The chemical problem at this site was one of mixed demands. A binder had to cover a greasy patch, satisfy the exposed edge of a β-strand whose backbone still had hydrogen bonds to give, and deal with scattered charges around both. The target was the glutamine-hydrolyzing NAD(+) synthase from Orbilia oligospora, possibly a single domain of it, an enzyme that makes NAD(+) with nitrogen taken from glutamine. Structures and outcomes alike were computed by a model; nothing was measured at the bench.

Target sequence: MRRFVSVSLNQWAGDWIGNCDRIKESIRRSKAAGASLRVGPELEICGSDCLDSFFEDDLYLHSWEMLGCILADRECHDILLCIGMPVKHGGKRYNSKVFALDGKILLIAPQTVRWSDQNSRDSKYFSLWKKRGITEEYRLPDFLKKAHGTGFVPFGDSSISFLEGRVTLAPEFY

Starting binder, 74 residues: MSAMRRYIMANKDEFLEIFKAFANLPGLSEKRQKIPKESLEAFQIFVKTVEKYEGSPTLEEKLAESGYIFLPIN

The predicted pose of the binder on its target:
Amino acid sequence: MRRFVSVSLNQWAGDWIGNCDRIKESIRRSKAAGASLRVGPELEICGSDCLDSFFEDDLYLHSWEMLGCILADRECHDILLCIGMPVKHGGKRYNSKVFALDGKILLIAPQTVRWSDQNSRDSKYFSLWKKRGITEEYRLPDFLKKAHGTGFVPFGDSSISFLEGRVTLAPEFY
Amino acid sequence: MSAMRRYIMANKDEFLEIFKAFANLPGLSEKRQKIPKESLEAFQIFVKTVEKYEGSPTLEEKLAESGYIFLPIN
């Protein structure tokens, strides 16, 4: 089935269990609707209004723990997930999307451009990924390695520029 | 303006960035994996439908016909 669900959630900063429960419920409903893809809102795992908590290492640790719970849950399998989550990499913090399927992370995609509704607040807390078309190895937390099956996943911009003679994705797929 | 349209327009840039990441997701070219292939097709249709109908009063109807679902949860 070729259905796509995008989700709006009422997430609360620091409400780890409540936020996780709402994410899982959205996944269950997406699967019940026959979707192959579920896209959640930005920073859904921790809530978007964490403010200066985005500077604290515990926020990132807890975000990884909650993601681990989602990935381990078989009810969250058989559907491609795009989960909004903050991720630290190379000494910087990134507003990221985690793509996962069947308990496996496929890509961590950091934001590469500011969105029109995303101004000075996000620049205070998050960097933009500037290495266009480049991914780097990201070492997973140890508690995810066994459940995930690998120790590393790609982090970065896996996209290809189509402005210079490469295939244009949108018109080609109509 | 419906809640669906409002959500899409407020998050359009995010959806476009997700689409770019999606096109080169590791494993898409491997083994004819059904779910990643169907997910890419669904997202491509969504983007194309929004681009074609974002100024039209029929956008929500066209998106529903394409298999898109907006799911708000409290």
């Amino acid at each position: 089935m070729r259905r796509f669900v995008s989700v709006s959630l009422n997430q609360w900063a620091g409400d780890w269990i409540g936020n996780c429960d709402r994410i899982k419920e959205s996944i269950r409903r997406s699967k019940a609707a026959g979707a192959s893809l579920r896209v959640g809102p930005e920073l859904e795992i921790c809530g978007s209004d964490c403010l200066d908590s985005f500077f604290e290492d515990d926020l990132y640790l807890h975000s990884w723990e909650m993601l681990g719970c989602i990935l381990a849950d078989r009810e969250c399998h058989d559907i491609l997930l795009c989960i909004g989550m903050p991720v630290k990499h190379g000494g910087k913090r990134y507003n990221s999307k985690v793509f996962a399927l069947d308990g496996k992370i496929l890509l961590i995609a950091p934001q590469t451009v500011r969105w029109s509704d995303q101004n000075s607040r996000d620049s205070k807390y998050f960097s933009l990924w500037k290495k266009r078309g480049i991914t780097e190895e990201y070492r997973l937390p140890d508690f995810l390695k066994k459940a995930h099956g690998t120790g590393f996943v790609p982090f970065g911009d896996s996209s290809i520029s189509f402005l210079e003679g490469r295939v244009t994705l949108a018109p080609e797929f109509y | 303006m419906s809640a669906m349209r409002r959500y899409i327009m407020a998050n359009k840039d995010e959806f476009l960035e997700i689409f770019k990441a999606f096109a080169n997701l590791p494993g898409l070219s491997e083994k004819r994996q059904k779910i990643p292939k169907e997910s890419l097709e669904a997202f491509q249709i969504f983007v194309k439908t929004v681009e074609k109908y974002e100024g039209s009063p029929t956008l929500e109807e066209k998106l529903a016909e394409s298999g898109y679902i907006f799911l708000p949860i409290n």

In the target, L37, L80, F99, L101 and L107 formed the greasy patch, and the strand from R3 to L9 offered its edge. R2, K97 and E42 supplied charge. In the modelled complex, the binder's helix 1 laid F15, I18, F19 and F22 over the target's hydrophobic surface, helix 2 added I35, S39 and F43, and a C-terminal strand, residues 68 to 73, paired with the target's edge strand. This starting binder was the first template.

Step 1 was G to D at position 67, in the loop just before the binder's strand. G67 had paired backbone to backbone with the target's F4. The replacement was predicted to destabilize the complex, a plain loss, and the template stayed as it was. D67 rested against R3 instead, the F4 hydrogen bond was gone, and the binder shifted. An attraction between opposite charges probably did not repay the lost backbone pairing.

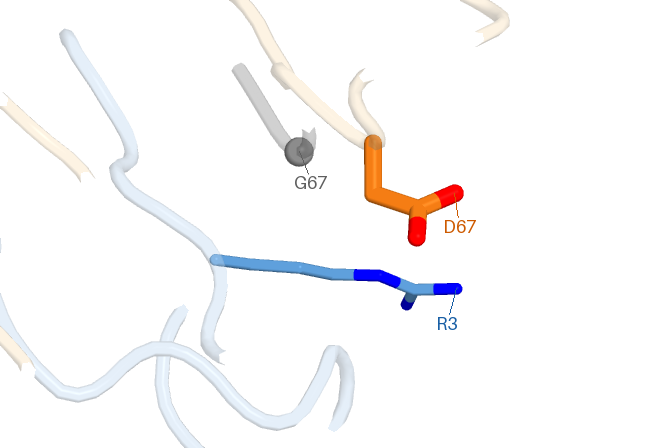
Close-up of G to D at position 67, with the old side chain in gray, the new one in orange and the target's R3 in blue. The close-ups each come from a single predicted structure, whose polar contacts are dashed; only those that persist from model to model count as bonds in the text.

Step 2 combined F to L at position 43 on helix 2 with L to N at position 71 on the strand. F43 had covered F4 and L37; L71 had lain against V5, V7, S26 and R29 while its backbone bonded to S6 and S8. The pair was predicted to be deleterious, by a plain margin, so neither was kept. L43 held the same two neighbors, while N71 kept only its backbone bonds. The lost greasy contact at 71 may have contributed, but the two replacements were not separated.

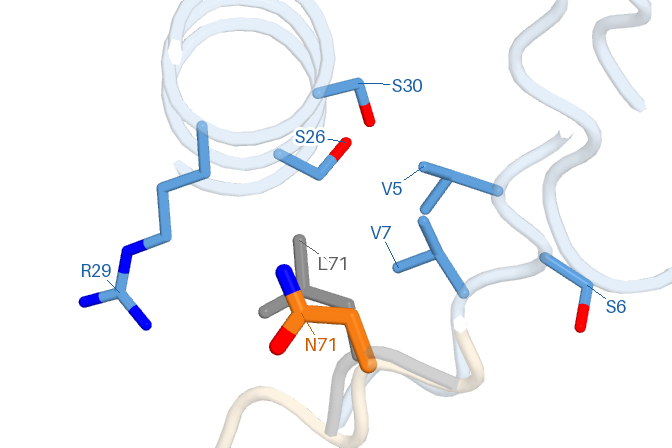
Close-up of L to N at position 71, with the target's V5, S6, V7, S26, R29 and S30.

Step 3 was I to S at position 69, in the middle of the binder's strand. I69 had touched V5 and formed backbone hydrogen bonds with F4 and S6. A large predicted loss followed, and the template was unchanged. S69 had no lasting contact with the target, and the whole binder moved. The likely reason is that a small polar side chain gave up the hydrophobic contact that helped to seat the strand.

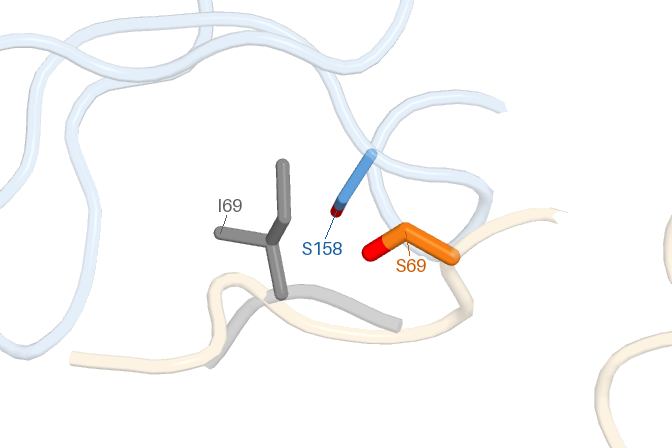
Close-up of I to S at position 69, the old binder laid onto the new pose, with the target's S158.

Step 4 paired F to V at position 15 on helix 1 with N to W at position 74, the last residue. F15 had leaned on F4 and S6; N74 had only grazed N10 and R22. The combination was predicted to destabilize the complex strongly, and it was dropped. The model could not place the variant reliably, so no new contacts can be read, nor can the loss be assigned to either residue.

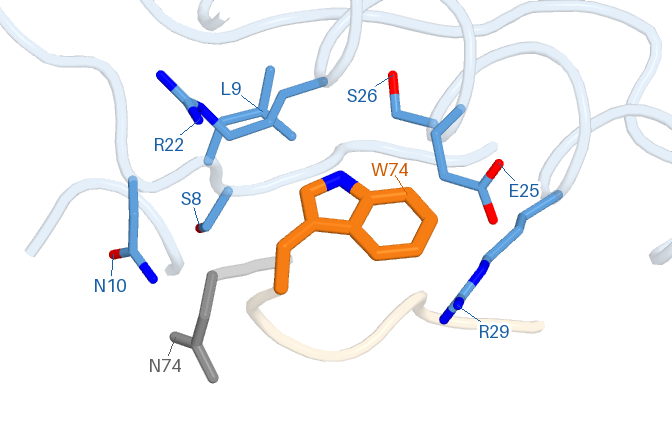
Close-up of N to W at position 74, with the target's S8, L9, N10, R22, E25, S26 and R29.

Step 5 returned to position 69, this time I to E, replacing the same contact with V5 and the same backbone bonds to F4 and S6. It was predicted to be strongly deleterious, and I69 remained. Again the modelled pose was too uncertain to interpret. A negative charge in place of a greasy side chain beside V5 is a plausible cause, and it agrees with the result for serine.

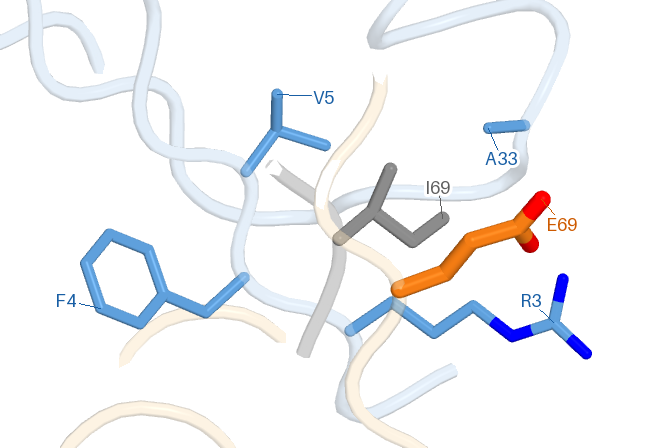
Close-up of I to E at position 69, the variant laid onto the earlier pose, with the target's R3, F4, V5 and A33.

Step 6 was R to S at position 32, near the start of helix 2, where R32 had no lasting contact with the target. The replacement was predicted to stabilize the complex, a plain gain, and S32 was carried into the template. S32 made no steady contact either, so the contacts do not explain the improvement.

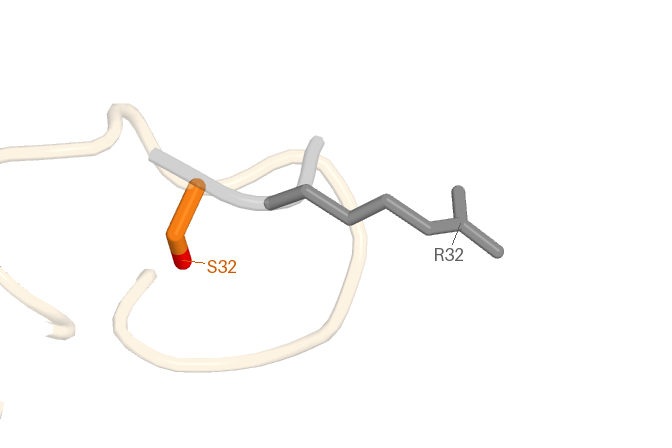
Close-up of R to S at position 32, where no target residue is close enough to be drawn.

Step 7 changed two neighbors on the strand: F to H at position 70 and L to S at position 71. F70 had rested on S8; L71 had covered V5, V7 and R29 and bonded through its backbone to S6 and S8. The pair brought a large predicted gain and became the new template. H70 formed hydrogen bonds with S6 and S8 and touched V7, while S71 kept the backbone bonds. The binder also shifted, bringing M4 against S6, V39 and G40. A polar aromatic ring probably suited the serines better than a purely greasy one, though this step alone could not say which replacement mattered.

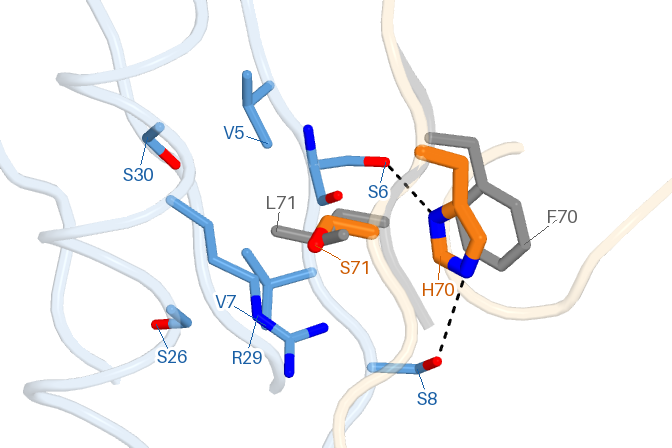
Close-up of L to S at position 71 and F to H at position 70, with the target's V5, S6, V7, S8, S26, R29 and S30.

Step 8 joined A to V at position 42 on helix 2 with I to V at position 69. A42 had sat against R2 and R3, and I69 held its backbone bonds to F4 and S6. Together they were predicted to be strongly deleterious, and the template from step 7 stood. V69 kept both backbone bonds and V42 touched R3 and F4, but the binder shifted, M4 lost its new contacts, and E14 came close to the like-charged E42. Which valine was at fault stayed open.

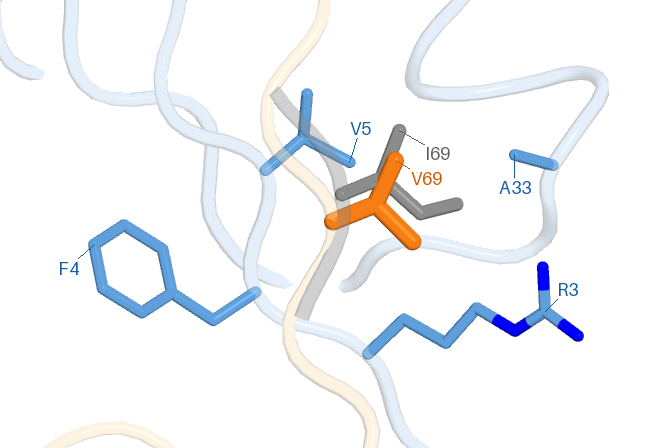
Close-up of I to V at position 69, with the target's R3, F4, V5 and A33.

Step 9 was M to Q at position 4, near the start of helix 1, where M4 had nestled among S6, V39, G40 and P41. The model predicted a large loss, and M4 was retained. Q4 found no lasting partner, and the pose moved. Losing a greasy side chain from this pocket may have loosened that end of the helix.

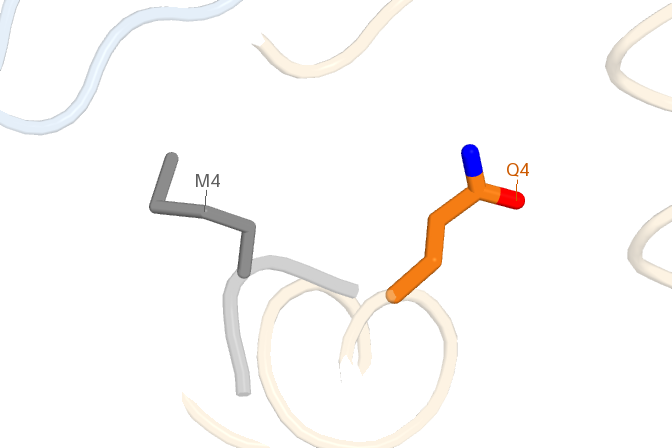
Close-up of M to Q at position 4, the old binder laid onto the new pose, with no target residue close enough to be drawn.

Step 10 took E to T at position 14 and I to V at position 18, both on helix 1. E14 had formed a salt bridge with K97; I18 had covered F99, L107 and S158. The complex was predicted to be greatly destabilized, and both originals stayed. T14 came only loosely near D157, and V18 kept F99 and L107 but not S158. The missing salt bridge is a reasonable suspect, with the shortened side chain at 18 not excluded.

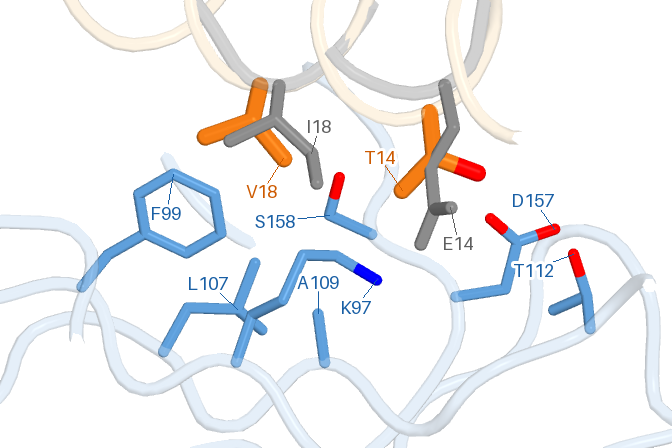
Close-up of I to V at position 18 and E to T at position 14, with the target's K97, F99, L107, A109, T112, D157 and S158.

Step 11 was L to F at position 25, in the loop after helix 1, where L25 had touched L169. It was predicted to be strongly deleterious, leaving the template intact. F25 reached F99, L106 and L107, yet the binder shifted. More greasy contact at one residue did not help, perhaps because the larger ring could not be accommodated without moving the rest.

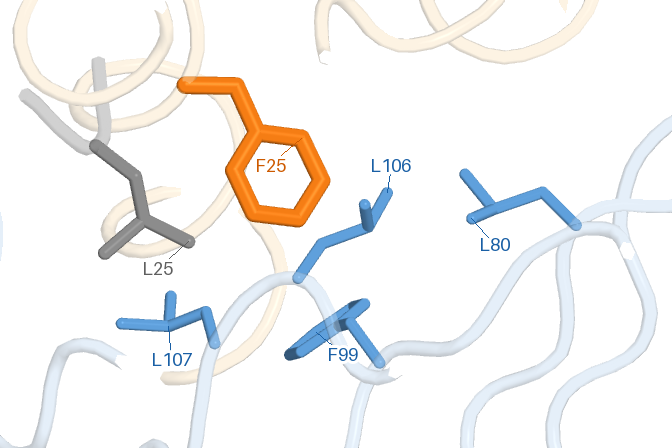
Close-up of L to F at position 25, the old binder laid onto the new pose, with the target's L80, F99, L106 and L107.

Step 12 combined A to G at position 42 with E to K at position 65 on helix 3. A42 had rested on R2 and R3; E65 had hardly met M1. The pair was predicted to be neutral, and the template was kept. G42 lay only loosely near R2 and F4, and K65 was as remote as before. Little contact was at stake at either position.

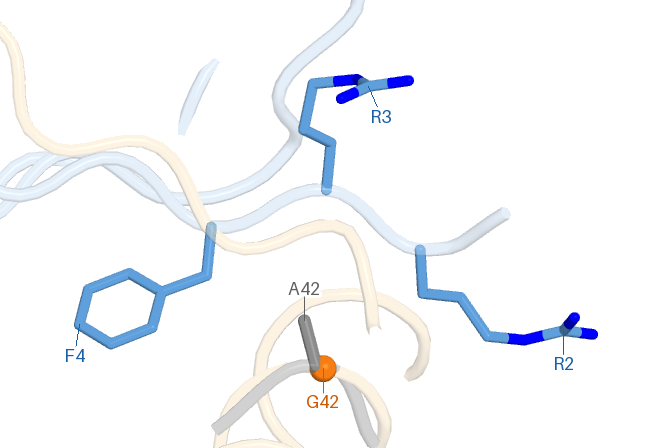
Close-up of A to G at position 42, with the target's R2, R3 and F4.

Step 13 was A to V at position 21 on helix 1, where A21 had no steady contact with the target. A large predicted loss resulted, and A21 stayed. V21 touched F99, but the pose shifted, M4 lost S6, and E38 lost its hydrogen bond to S36. The added bulk probably pushed the helix out of its earlier seat.

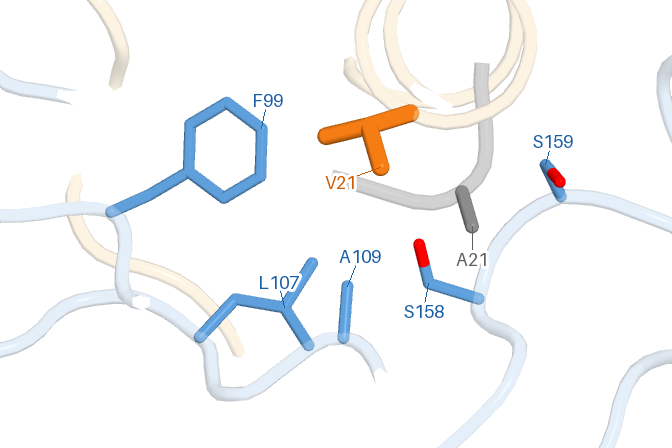
Close-up of A to V at position 21, the old binder laid onto the new pose, with the target's F99, L107, A109, S158 and S159.

Step 14 joined Y to M at position 7 with E to G at position 14. Y7 had lain against E42 and W115, and E14 had its salt bridge with K97. The two were predicted to destabilize the complex strongly, and neither was adopted. M7 kept both old neighbors and added K97, whereas G14 touched nothing lasting. That points toward the lost salt bridge, without proving it.

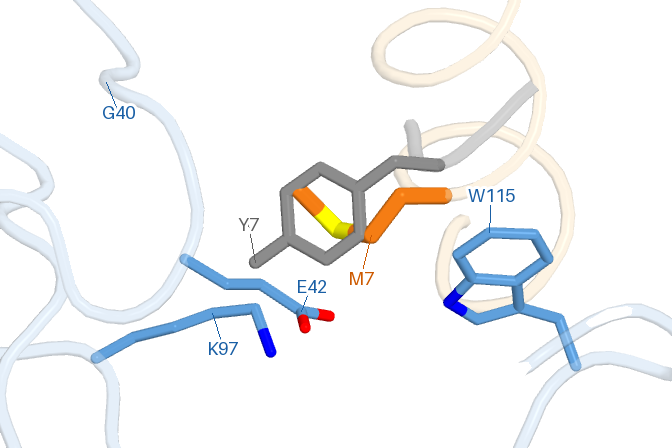
Close-up of Y to M at position 7, with the target's G40, E42, K97 and W115.

Step 15 combined E to K at position 14 with I to F at position 73, at the strand's end. E14 had paired with K97; I73 had bonded through its backbone to S8 and N10 and covered L9, R22, E25, S26 and R29. There was a plain predicted loss, and the template did not change. K14 formed a new salt bridge with D157, and F73 kept the backbone bonds but lost R22 and S26. Reversing the charge beside K97 may have cost more than D157 returned, but F73 could share the blame.

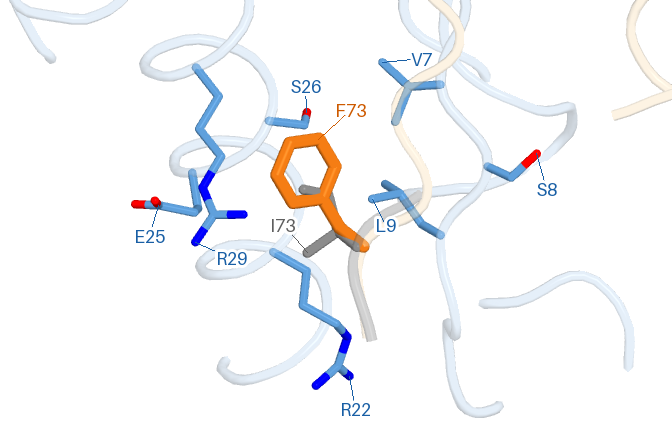
Close-up of I to F at position 73, with the target's V7, S8, L9, R22, E25, S26 and R29.

Step 16 was L to V at position 28, in the loop before helix 2, where L28 had touched F173. The replacement was predicted to be neutral and was not carried forward. V28 still met F173 and added Y174, which fits one greasy side chain standing in for another.

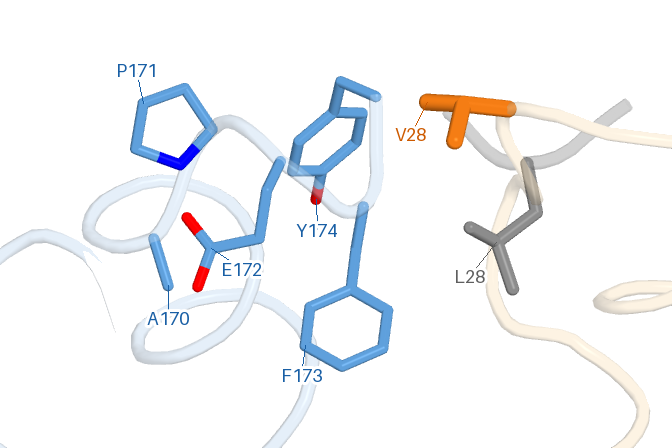
Close-up of L to V at position 28, with the target's A170, P171, E172, F173 and Y174.

Step 17 repeated M to Q at position 4, now with A to E at position 64 on helix 3. M4 had its contacts with S6, V39, G40 and P41; A64 had none. This time the prediction was no real change, and the template held. Q4 made hydrogen bonds to the backbone of V7, V39 and G40, while H70 lost its contacts with V7 and S8 and its hydrogen bond to S6. E64 touched nothing, so the contacts do not show why glutamine fared so much better here than in step 9.

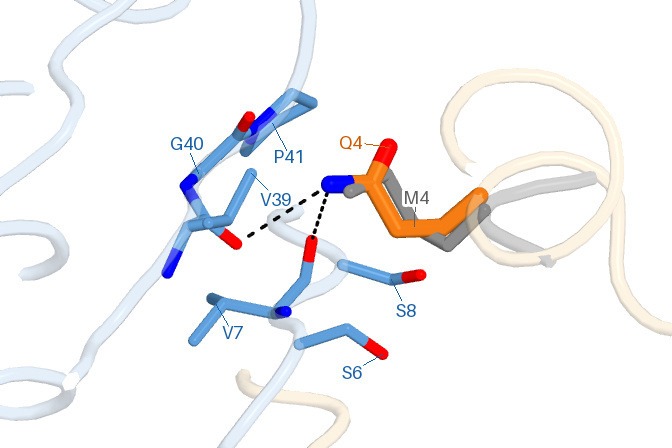
Close-up of M to Q at position 4, with the target's S6, V7, S8, V39, G40 and P41.

Step 18 paired S to A at position 66 on helix 3 with S to L at position 71, restoring the strand's original leucine. S66 had only brushed M1 and R2; S71 had its backbone bonds to S6 and S8. The pair was predicted to be neutral, and the template was retained. L71 regained V5 and R29 without a net benefit. This suggests that H70 supplied most of the gain in step 7, unless A66 masked a cost.

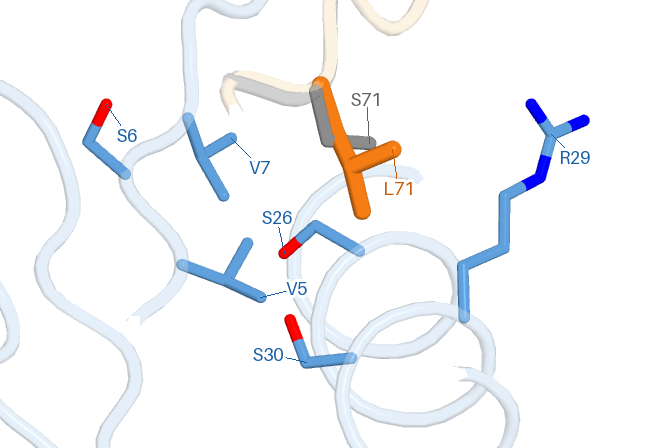
Close-up of S to L at position 71, with the target's V5, S6, V7, S26, R29 and S30.

The best design was therefore the template from step 7, the starting binder with S32, H70 and S71. It was predicted to be much better than the start, with a confidently modelled interface. In that final model the side chain of S32 did reach the target, with a hydrogen bond to the backbone of F173.

Final binder: MSAMRRYIMANKDEFLEIFKAFANLPGLSEKSQKIPKESLEAFQIFVKTVEKYEGSPTLEEKLAESGYIHSPIN

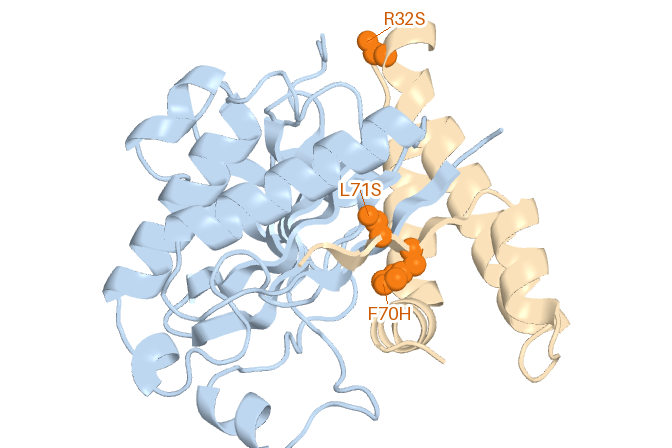
The whole final complex, with the target in pale blue, the binder in pale orange and the side chains that differ from the start as orange spheres.

What this target wants, as far as the predictions favor anything, is a strand that pairs with its exposed edge and a greasy helix beside it. Along the strand, position 69 favored a hydrophobic side chain: serine and glutamate both brought large predicted losses, and valine was tested only alongside another change. Position 70 favored histidine, which can meet S6 and S8 with hydrogen bonds. Position 71 appeared to accept serine or leucine. Position 67 favored glycine over aspartate.

On helix 1, the predictions favored glutamate at position 14, facing K97. All three variants without it lost, though each carried a second replacement. F15, I18, F19 and F22 covered the hydrophobic patch in the final model and are best kept greasy, a lesson drawn mainly from their contacts. Extra bulk is best avoided at positions 21 and 25, where valine and phenylalanine gained contacts but lost overall. Position 4 remained unsettled, since glutamine gave both a large loss and a neutral result.

On helix 2, I35 and P36 met L101, S39 bonded to the backbone of S36, and E41 paired with R2; none of these was tested. Serine was favored over arginine at position 32, while positions 28 and 42 seemed tolerant of smaller side chains. The broader caution is that a new contact was worth little, in these predictions, when winning it moved the rest of the binder.